# Fitting a minibinder to a Suppressor of fused-like domain

How do you grip a surface where acids, bases and small hydroxyl groups sit among methionines and aromatic rings? Covering the greasy parts releases water, but any polar group covered along with them needs a new partner. That is the problem posed by our target, a Suppressor of fused-like domain-containing protein from Bacillales.

Here is the target: MNKFINFLENHLGEIECGWSKNEDDEELPFQVVKYGNGPFEGTVTYSTLGLSNFPFVSYMSEKEIHQELIFVADSSIGDINIPSLLQQVGLMIFQKNRALLRGDVIGPYGSLFNNSKLEALYSTMPVYFPDDFHSYSVNEDITIVMTWLIPITSKEALFVEENGWSSFEDKLEDLDPDLIDFNRESII

And here is our starting minibinder, 87 residues long: SRFYRRNFRLYRLADELSKSPDPIARRVAKKIFEPFDNHGEPTESDIDDAEDELVEELEEEGDEDEEEDAEEAREYAEQFREVWRED

A model of the two together, with the target as the first chain:
Amino acid sequence: MNKFINFLENHLGEIECGWSKNEDDEELPFQVVKYGNGPFEGTVTYSTLGLSNFPFVSYMSEKEIHQELIFVADSSIGDINIPSLLQQVGLMIFQKNRALLRGDVIGPYGSLFNNSKLEALYSTMPVYFPDDFHSYSVNEDITIVMTWLIPITSKEALFVEENGWSSFEDKLEDLDPDLIDFNRESII
Amino acid sequence: SRFYRRNFRLYRLADELSKSPDPIARRVAKKIFEPFDNHGEPTESDIDDAEDELVEELEEEGDEDEEEDAEEAREYAEQFREVWRED
Repeated sequence: MNKFINFLENHLGEIECGWSKNEDDEELPFQVVKYGNGPFEGTVTYSTLGLSNFPFVSYMSEKEIHQELIFVADSSIGDINIPSLLQQVGLMIFQKNRALLRGDVIGPYGSLFNNSKLEALYSTMPVYFPDDFHSYSVNEDITIVMTWLIPITSKEALFVEENGWSSFEDKLEDLDPDLIDFNRESII
Repeated sequence: SRFYRRNFRLYRLADELSKSPDPIARRVAKKIFEPFDNHGEPTESDIDDAEDELVEELEEEGDEDEEEDAEEAREYAEQFREVWRED
């Protein structure tokens, strides 16, 4: 029995479907999966599954960590390009042998979704979820961390690079935008 | 989130020191970062262990400035303790 999958399903609902291949039909070293629930009613969650089977280097501590990527969406919008986006980020981690940490910006990629000002991803702790979701102890030696990817605007991405991630999170705390709303305006 | 705010100040200090022009500050921050990688926060014991480990490394390197560098490392570790104790 896979206890980690049970942990994920206990928090996120049952896995509804998964993607193990890219658009060129090539098998990936991890899956992307969709769960029935998100942190709020009317949301769904996507995650990588199996990325955490490999250690990646934290550029801050120089230690190895194990992580899965988390993405939250309104249940009404469909999968759209979310699975492909998580596949691309997961492959980037493999290519660089470099974990994603709180404060990292990925992109900009241009518009992530139709009619959306969101153009990049911001990595942080999954603060919309209960604390006991943030990490999972496999054993005494291995902890899996859940890394939340939040879509952000190019202005916000530039702000992070110029002013630091902690200043950006100050603004997130103060302004409390709806980070699940793909039509939200920039807070910068 | 309350967890977010508590962890935030320690993480902010670590991030700031990791970007310092002072190599001793960067080394202290690096030693303390492991709990943050696991979405936790360092305990005072973790700060003590990081300080002791870095001081030992500086003594093994044996540079002419080792005593001054060790004192500097202790001062940076104390900054983390001050933030930790404010909660």

Every structure and every change in binding here is computed, with nothing measured at the bench. Each design is built on the best one so far, which I'll call the template, and its substitutions carry forward only if it improves on that template.

## 1. Arg12→Leu

Introducing Arg12→Leu into the binder's first helix sharply decreases its predicted affinity. Arginine hydrogen-bonds to target Ser166 and forms a salt bridge with target Asp170. Leucine can do neither, which probably explains why no reliable binding mode emerges.

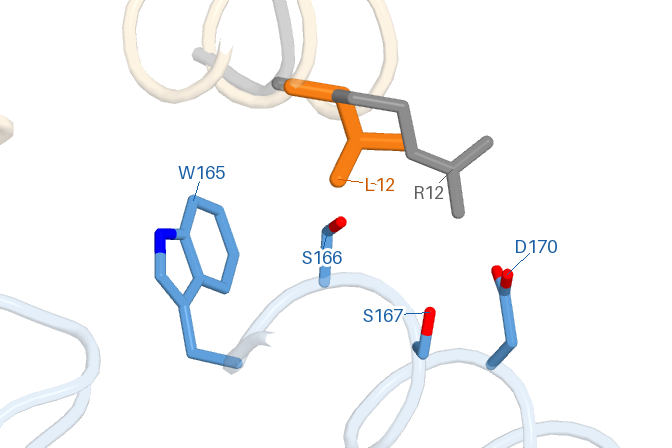
Arg12→Leu overlaid on the template's pose near target Ser166 and Asp170, with the old side chain gray, the new one orange and target residues blue. The close-ups each come from a single predicted structure, whose polar contacts are dashed; the text goes by what most predictions agree on, which may be fewer bonds.

## 2. Asp37→Ile

Asp37→Ile, in the second helix, seems to hurt modelled binding badly. Aspartate hydrogen-bonds to the target's Ser58 and Ser61 while resting against its Ile65. Isoleucine offers those serines no partner, and the binder's placement becomes uncertain.

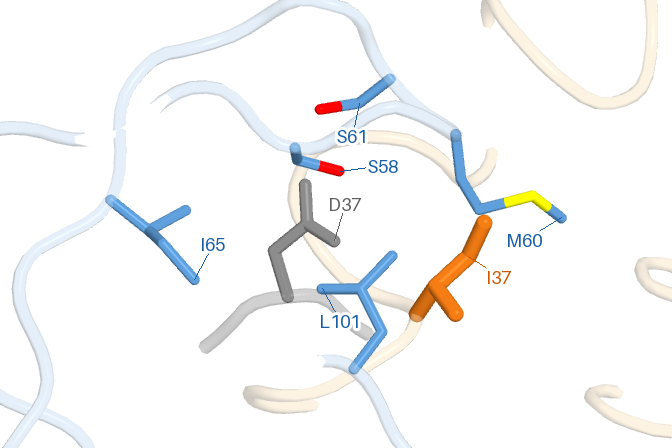
Asp37→Ile on the template's pose, with target Ser58, Ser61 and Ile65.

## 3. Tyr11→Gln, Arg12→Tyr and Phe33→Thr

The outcome of Tyr11→Gln, Arg12→Tyr and Phe33→Thr is a large predicted loss of binding. In the template, Tyr11 lies against target Arg102 and Trp165, and Phe33 against target Met60 and Ser61. Both rings go, along with the Arg12 salt bridge, so we cannot apportion the blame.

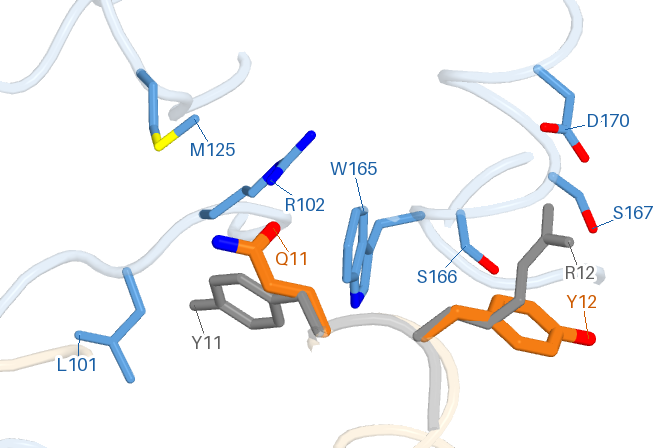
Arg12→Tyr and Tyr11→Gln on the template's pose, near target Arg102, Trp165 and Asp170.

## 4. Phe8→Val, Arg12→Asn and Glu34→Ile

Introducing Phe8→Val, Arg12→Asn and Glu34→Ile greatly lowers the expected affinity. Binder Phe8 touches target Trp165, Ser166 and Glu169, while binder Glu34 meets target Lys63. Losing Arg12 again might be explanation enough, but there is no trustworthy new complex to inspect.

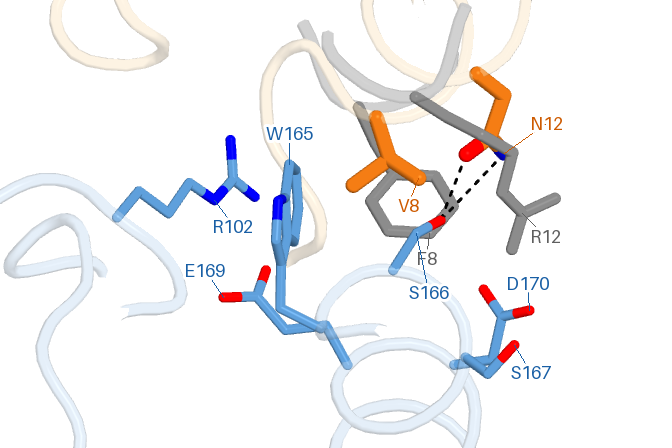
Phe8→Val and Arg12→Asn beside target Trp165, Ser166, Glu169 and Asp170.

## 5. His39→Asp

His39→Asp, in the loop after the second helix, seems to help predicted binding. Histidine sits against target Met125, Val145 and Met146, and hydrogen-bonds to the target backbone at His134 and Met146. Aspartate instead contacts target His134 and Ser135, hydrogen-bonding to the serine, a natural partner for a carboxylate.

Farther away, the binder's Phe3 backbone replaces its Asn7 as a partner for target Arg102, and binder Arg5 bonds to target His134, so the benefit may not be purely local. This design becomes the template.

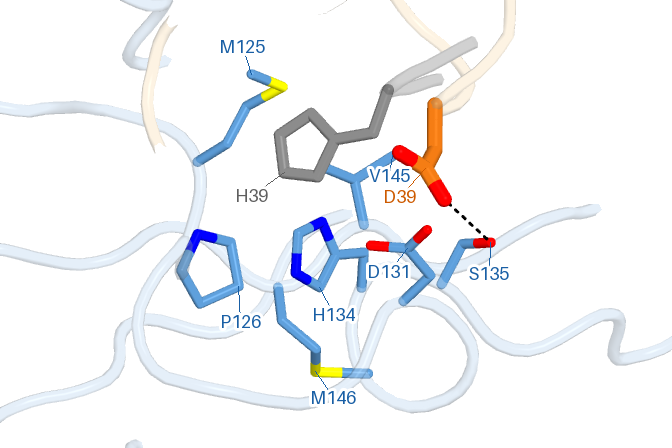
His39→Asp among target Met125, His134, Ser135, Val145 and Met146.

## 6. Tyr4→Arg, Glu34→Gln and Asp39→Gln

Together, Tyr4→Arg, Glu34→Gln and Asp39→Gln bring a steep loss of computed binding. We remove a tyrosine that hydrogen-bonds to target Asp170, an acid beside target Lys63, and the new carboxylate at target Ser135. The binder finds no clear position, and any of these could be responsible.

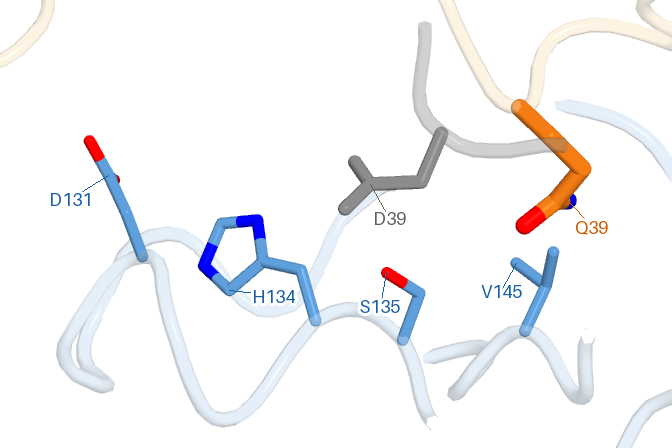
Asp39→Gln on the template's pose, next to target His134 and Ser135.

## 7. Asn38→Gln

Introducing Asn38→Gln at the end of the second helix strongly decreases predicted affinity. Asparagine only grazes target Thr143 and Val145, and glutamine is the same amide with an extra methylene. Yet the docking becomes unreliable, and the contacts don't tell us why.

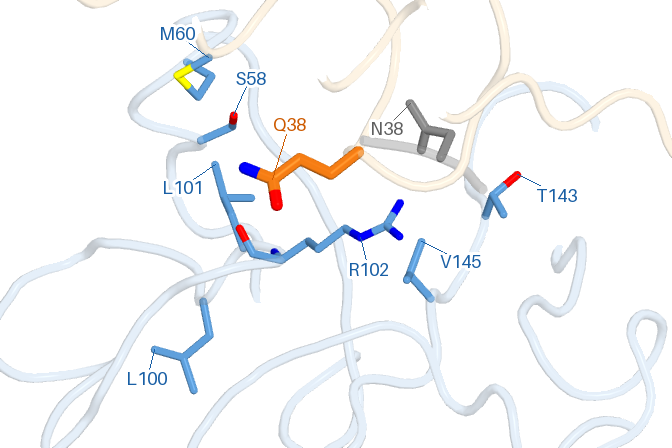
Asn38→Gln on the template's pose, with target Thr143 and Val145.

## 8. Phe3→Leu

Phe3→Leu, in the binder's N-terminal loop, seems to hurt modelled binding severely. The ring nestles among target Val127, Glu169, Leu172 and Leu179, while the residue's backbone bonds to target Arg102 and Glu173. Leucine keeps no lasting contact. Binder Tyr4 leaves target Asp170 and Glu173 for target Met125 and Val127, and a new salt bridge from binder Arg5 to Glu173 fails to compensate. I infer that the ring anchors this loop.

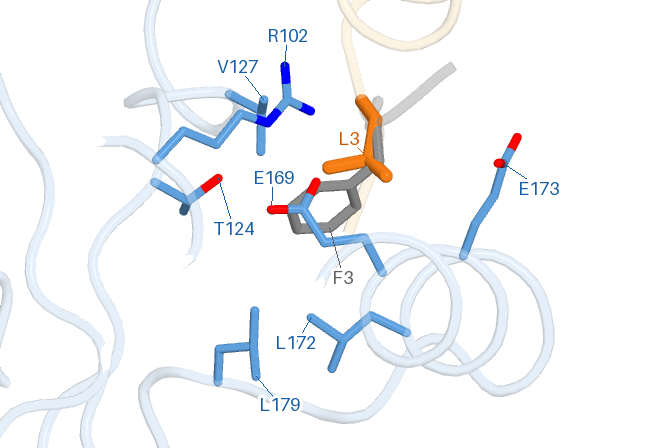
Phe3→Leu with target Val127, Glu169, Leu172 and Leu179.

## 9. Tyr11→Gln

The outcome of Tyr11→Gln alone is a large loss of predicted binding. Tyrosine presents a broad, flat face to target Arg102 and Trp165, the kind of surface that guanidinium and indole groups favor. Glutamine presumably cannot stand in for it, and no convincing complex results.

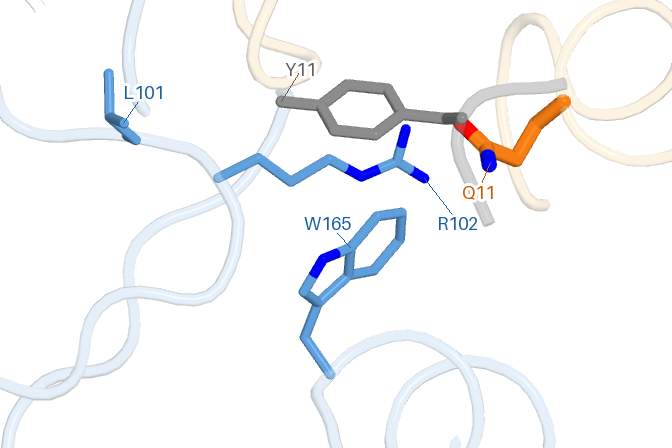
Tyr11→Gln beside target Leu101, Arg102 and Trp165.

## 10. Asp15→Pro

Introducing Asp15→Pro into the first helix drastically reduces computed affinity. Aspartate touches target Trp165 and hydrogen-bonds to it. Proline lacks the carboxylate and also tends to break helices; either could explain the poorly defined interface.

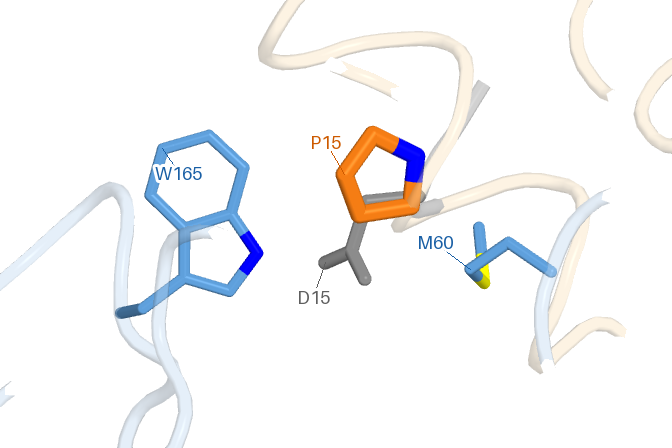
Asp15→Pro on the template's pose, near target Met60 and Trp165.

## 11. Asp37→Leu

Asp37→Leu seems to do heavy damage to predicted binding. Leucine has roughly aspartate's shape, but cannot hydrogen-bond to target Ser58 and Ser61. Like isoleucine, it leaves the complex unresolved, suggesting that polarity matters here.

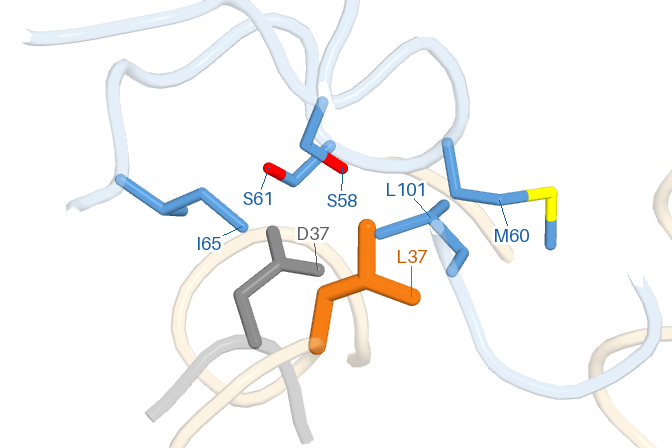
Asp37→Leu on the template's pose, facing target Ser58, Ser61 and Ile65.

## 12. Arg12→Thr

The result of Arg12→Thr is a major loss of modelled binding. Threonine can hydrogen-bond, but it is short and neutral, and gives no dependable docking. Taken with leucine, this suggests that target Ser166 and Asp170 call for arginine's reach and charge.

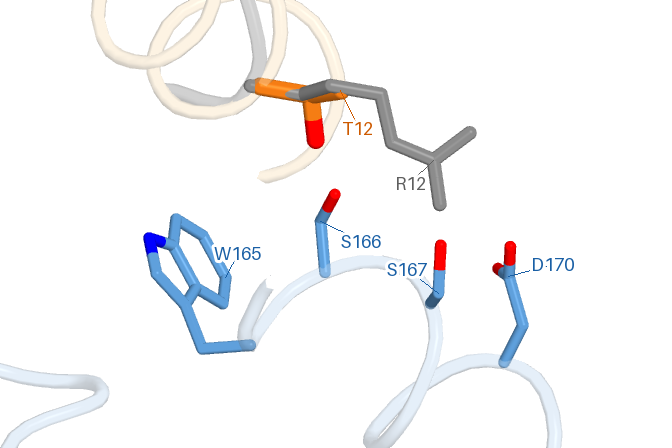
Arg12→Thr on the template's pose, with target Ser166 and Asp170.

## 13. Phe8→Arg

Introducing Phe8→Arg into the first helix sharply lowers expected affinity. In this template, the ring rests on target Arg102, Trp165 and Ser166. An arginine would bring positive charge toward Arg102, so repulsion is plausible, although the new arrangement is too uncertain to show it.

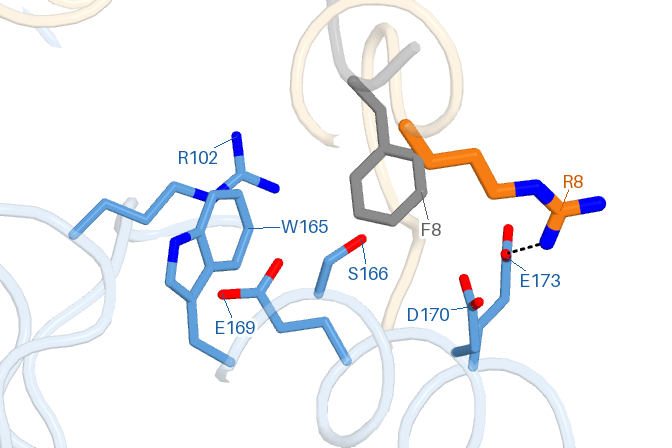
Phe8→Arg near target Arg102, Trp165 and Ser166.

## 14. Phe8→Asp

Phe8→Asp seems to help computed binding. The ring's packing gives way to a salt bridge with target Arg102. Set beside arginine, and less cleanly beside valine, this suggests that negative charge is worth more here than bulk.

The binder's N-terminal loop also adjusts: Ser1 gains hydrogen bonds to target Glu173 and Asp176, while binder Phe3 and Tyr4 lose their hydrogen bonds to the target. Asp8 joins Asp39 in the template.

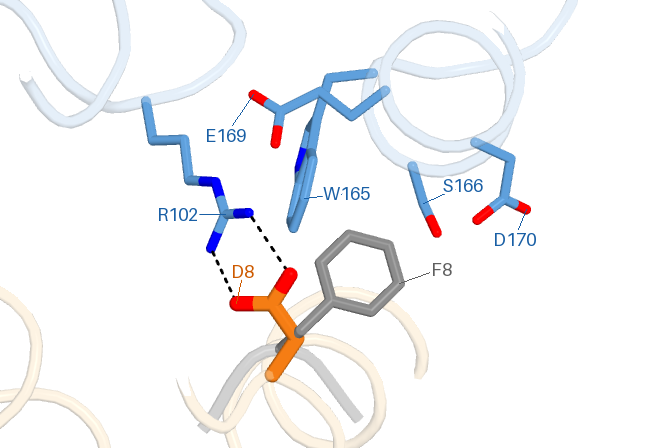
Phe8→Asp near target Arg102, Trp165 and Ser166.

## 15. Arg2→Val, Arg6→Gln and Arg12→Gln

The outcome of Arg2→Val, Arg6→Gln and Arg12→Gln is a severe predicted loss of binding. All these arginines meet target acids: Arg2 pairs with Asp178, Arg6 touches Asp131, and Arg12 pairs with Asp170. Stripping away that charge probably explains the ill-defined complex, though no substitution is isolated.

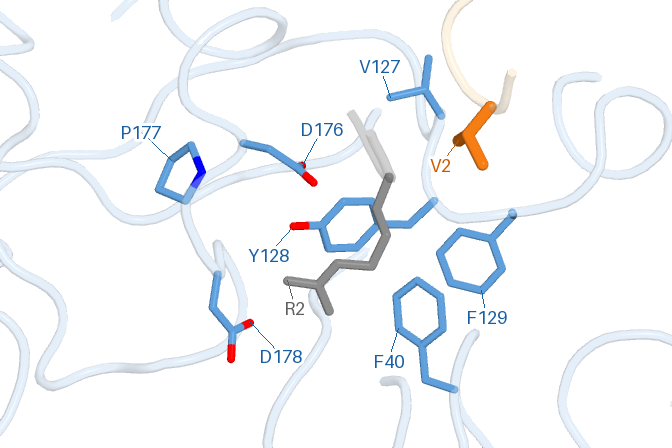
Arg2→Val on the template's pose, among target Phe40, Tyr128, Asp176 and Asp178.

## 16. Arg5→Glu

Introducing Arg5→Glu into the N-terminal loop greatly decreases modelled affinity. Arginine lies along target Glu169 and forms salt bridges with target Asp170 and Glu173. Glutamate makes no persistent contact, most likely because this acidic cluster repels it.

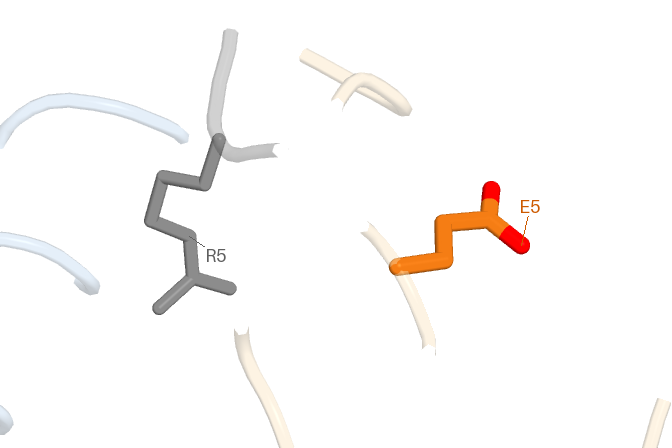
Arg5→Glu with the old binder overlaid on the new pose, and no target residue near enough to draw.

## 17. Asn38→Gln, Gly40→Lys and Leu54→Val

Combining Asn38→Gln, Gly40→Lys and Leu54→Val seems to help predicted binding. Where Asn38 rests on target Thr143, glutamine brushes that residue and target Glu64, Ile65, Ser135 and Val145. Lys40, replacing a loop glycine with no stable contact, just reaches Thr143. Position 54, in the binder's third helix, has no consistent target contact before or after.

Elsewhere, binder Phe3 regains its backbone hydrogen bonds and binder Arg5 meets target Met125, while the binder's Ser1 and Arg2 give up some contacts. Remember that Asn38→Gln alone fares badly on an earlier template. These light contacts don't explain the reversal, so the credit stays with the combination, which we keep.

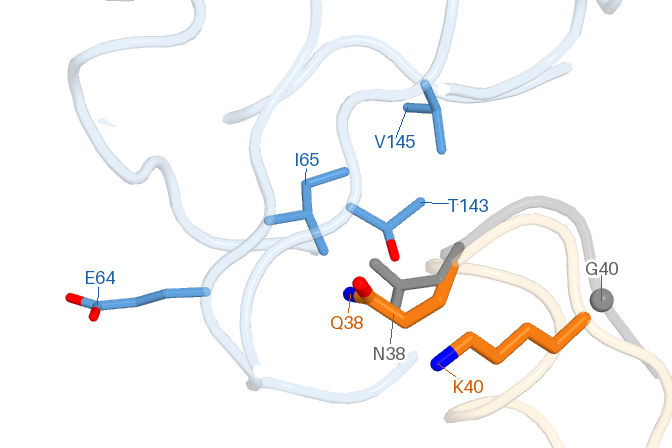
Asn38→Gln and Gly40→Lys beside target Glu64, Ile65, Thr143 and Val145.

## What this target wants from a binder

Design 17 is the best overall, carrying Phe8→Asp, Asn38→Gln, His39→Asp, Gly40→Lys and Leu54→Val. Its predicted binding is far better than the starting design's, and its interface is modelled with confidence.

Here is its sequence: SRFYRRNDRLYRLADELSKSPDPIARRVAKKIFEPFDQDKEPTESDIDDAEDEVVEELEEEGDEDEEEDAEEAREYAEQFREVWRED

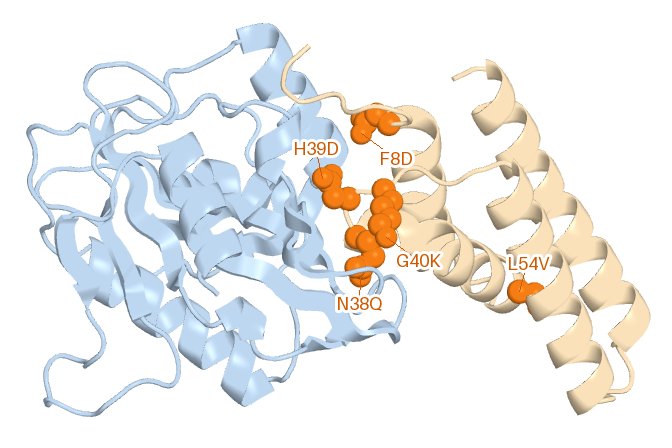
The whole final complex, with the target pale blue, the binder pale orange and side chains that differ from the start as orange spheres.

In the binder's N-terminal loop, the predictions favor phenylalanine at position 3, against target Val127, Leu172 and Leu179, and arginine over glutamate at position 5. Along the first helix, they favor aspartate at 8 for target Arg102, tyrosine at 11 against target Arg102 and Trp165, arginine at 12 for target Asp170, and aspartate at 15 for target Trp165.

Farther along, they favor short carboxylates facing serines: binder Asp37 for target Ser58 and Ser61, and binder Asp39 for target Ser135. The binder's Ser18, Lys30, Phe33 and Glu34 cover the target stretch from Met60 to Lys63, although none is tested alone.

The predictions argue against greasy side chains at 37, neutral ones at 12, positive charge at 8, negative charge at 5, proline at 15, and giving up the rings at 3 and 11. Positions 38, 40 and 54 offer no simple rule, so judge substitutions there in the context of the whole design.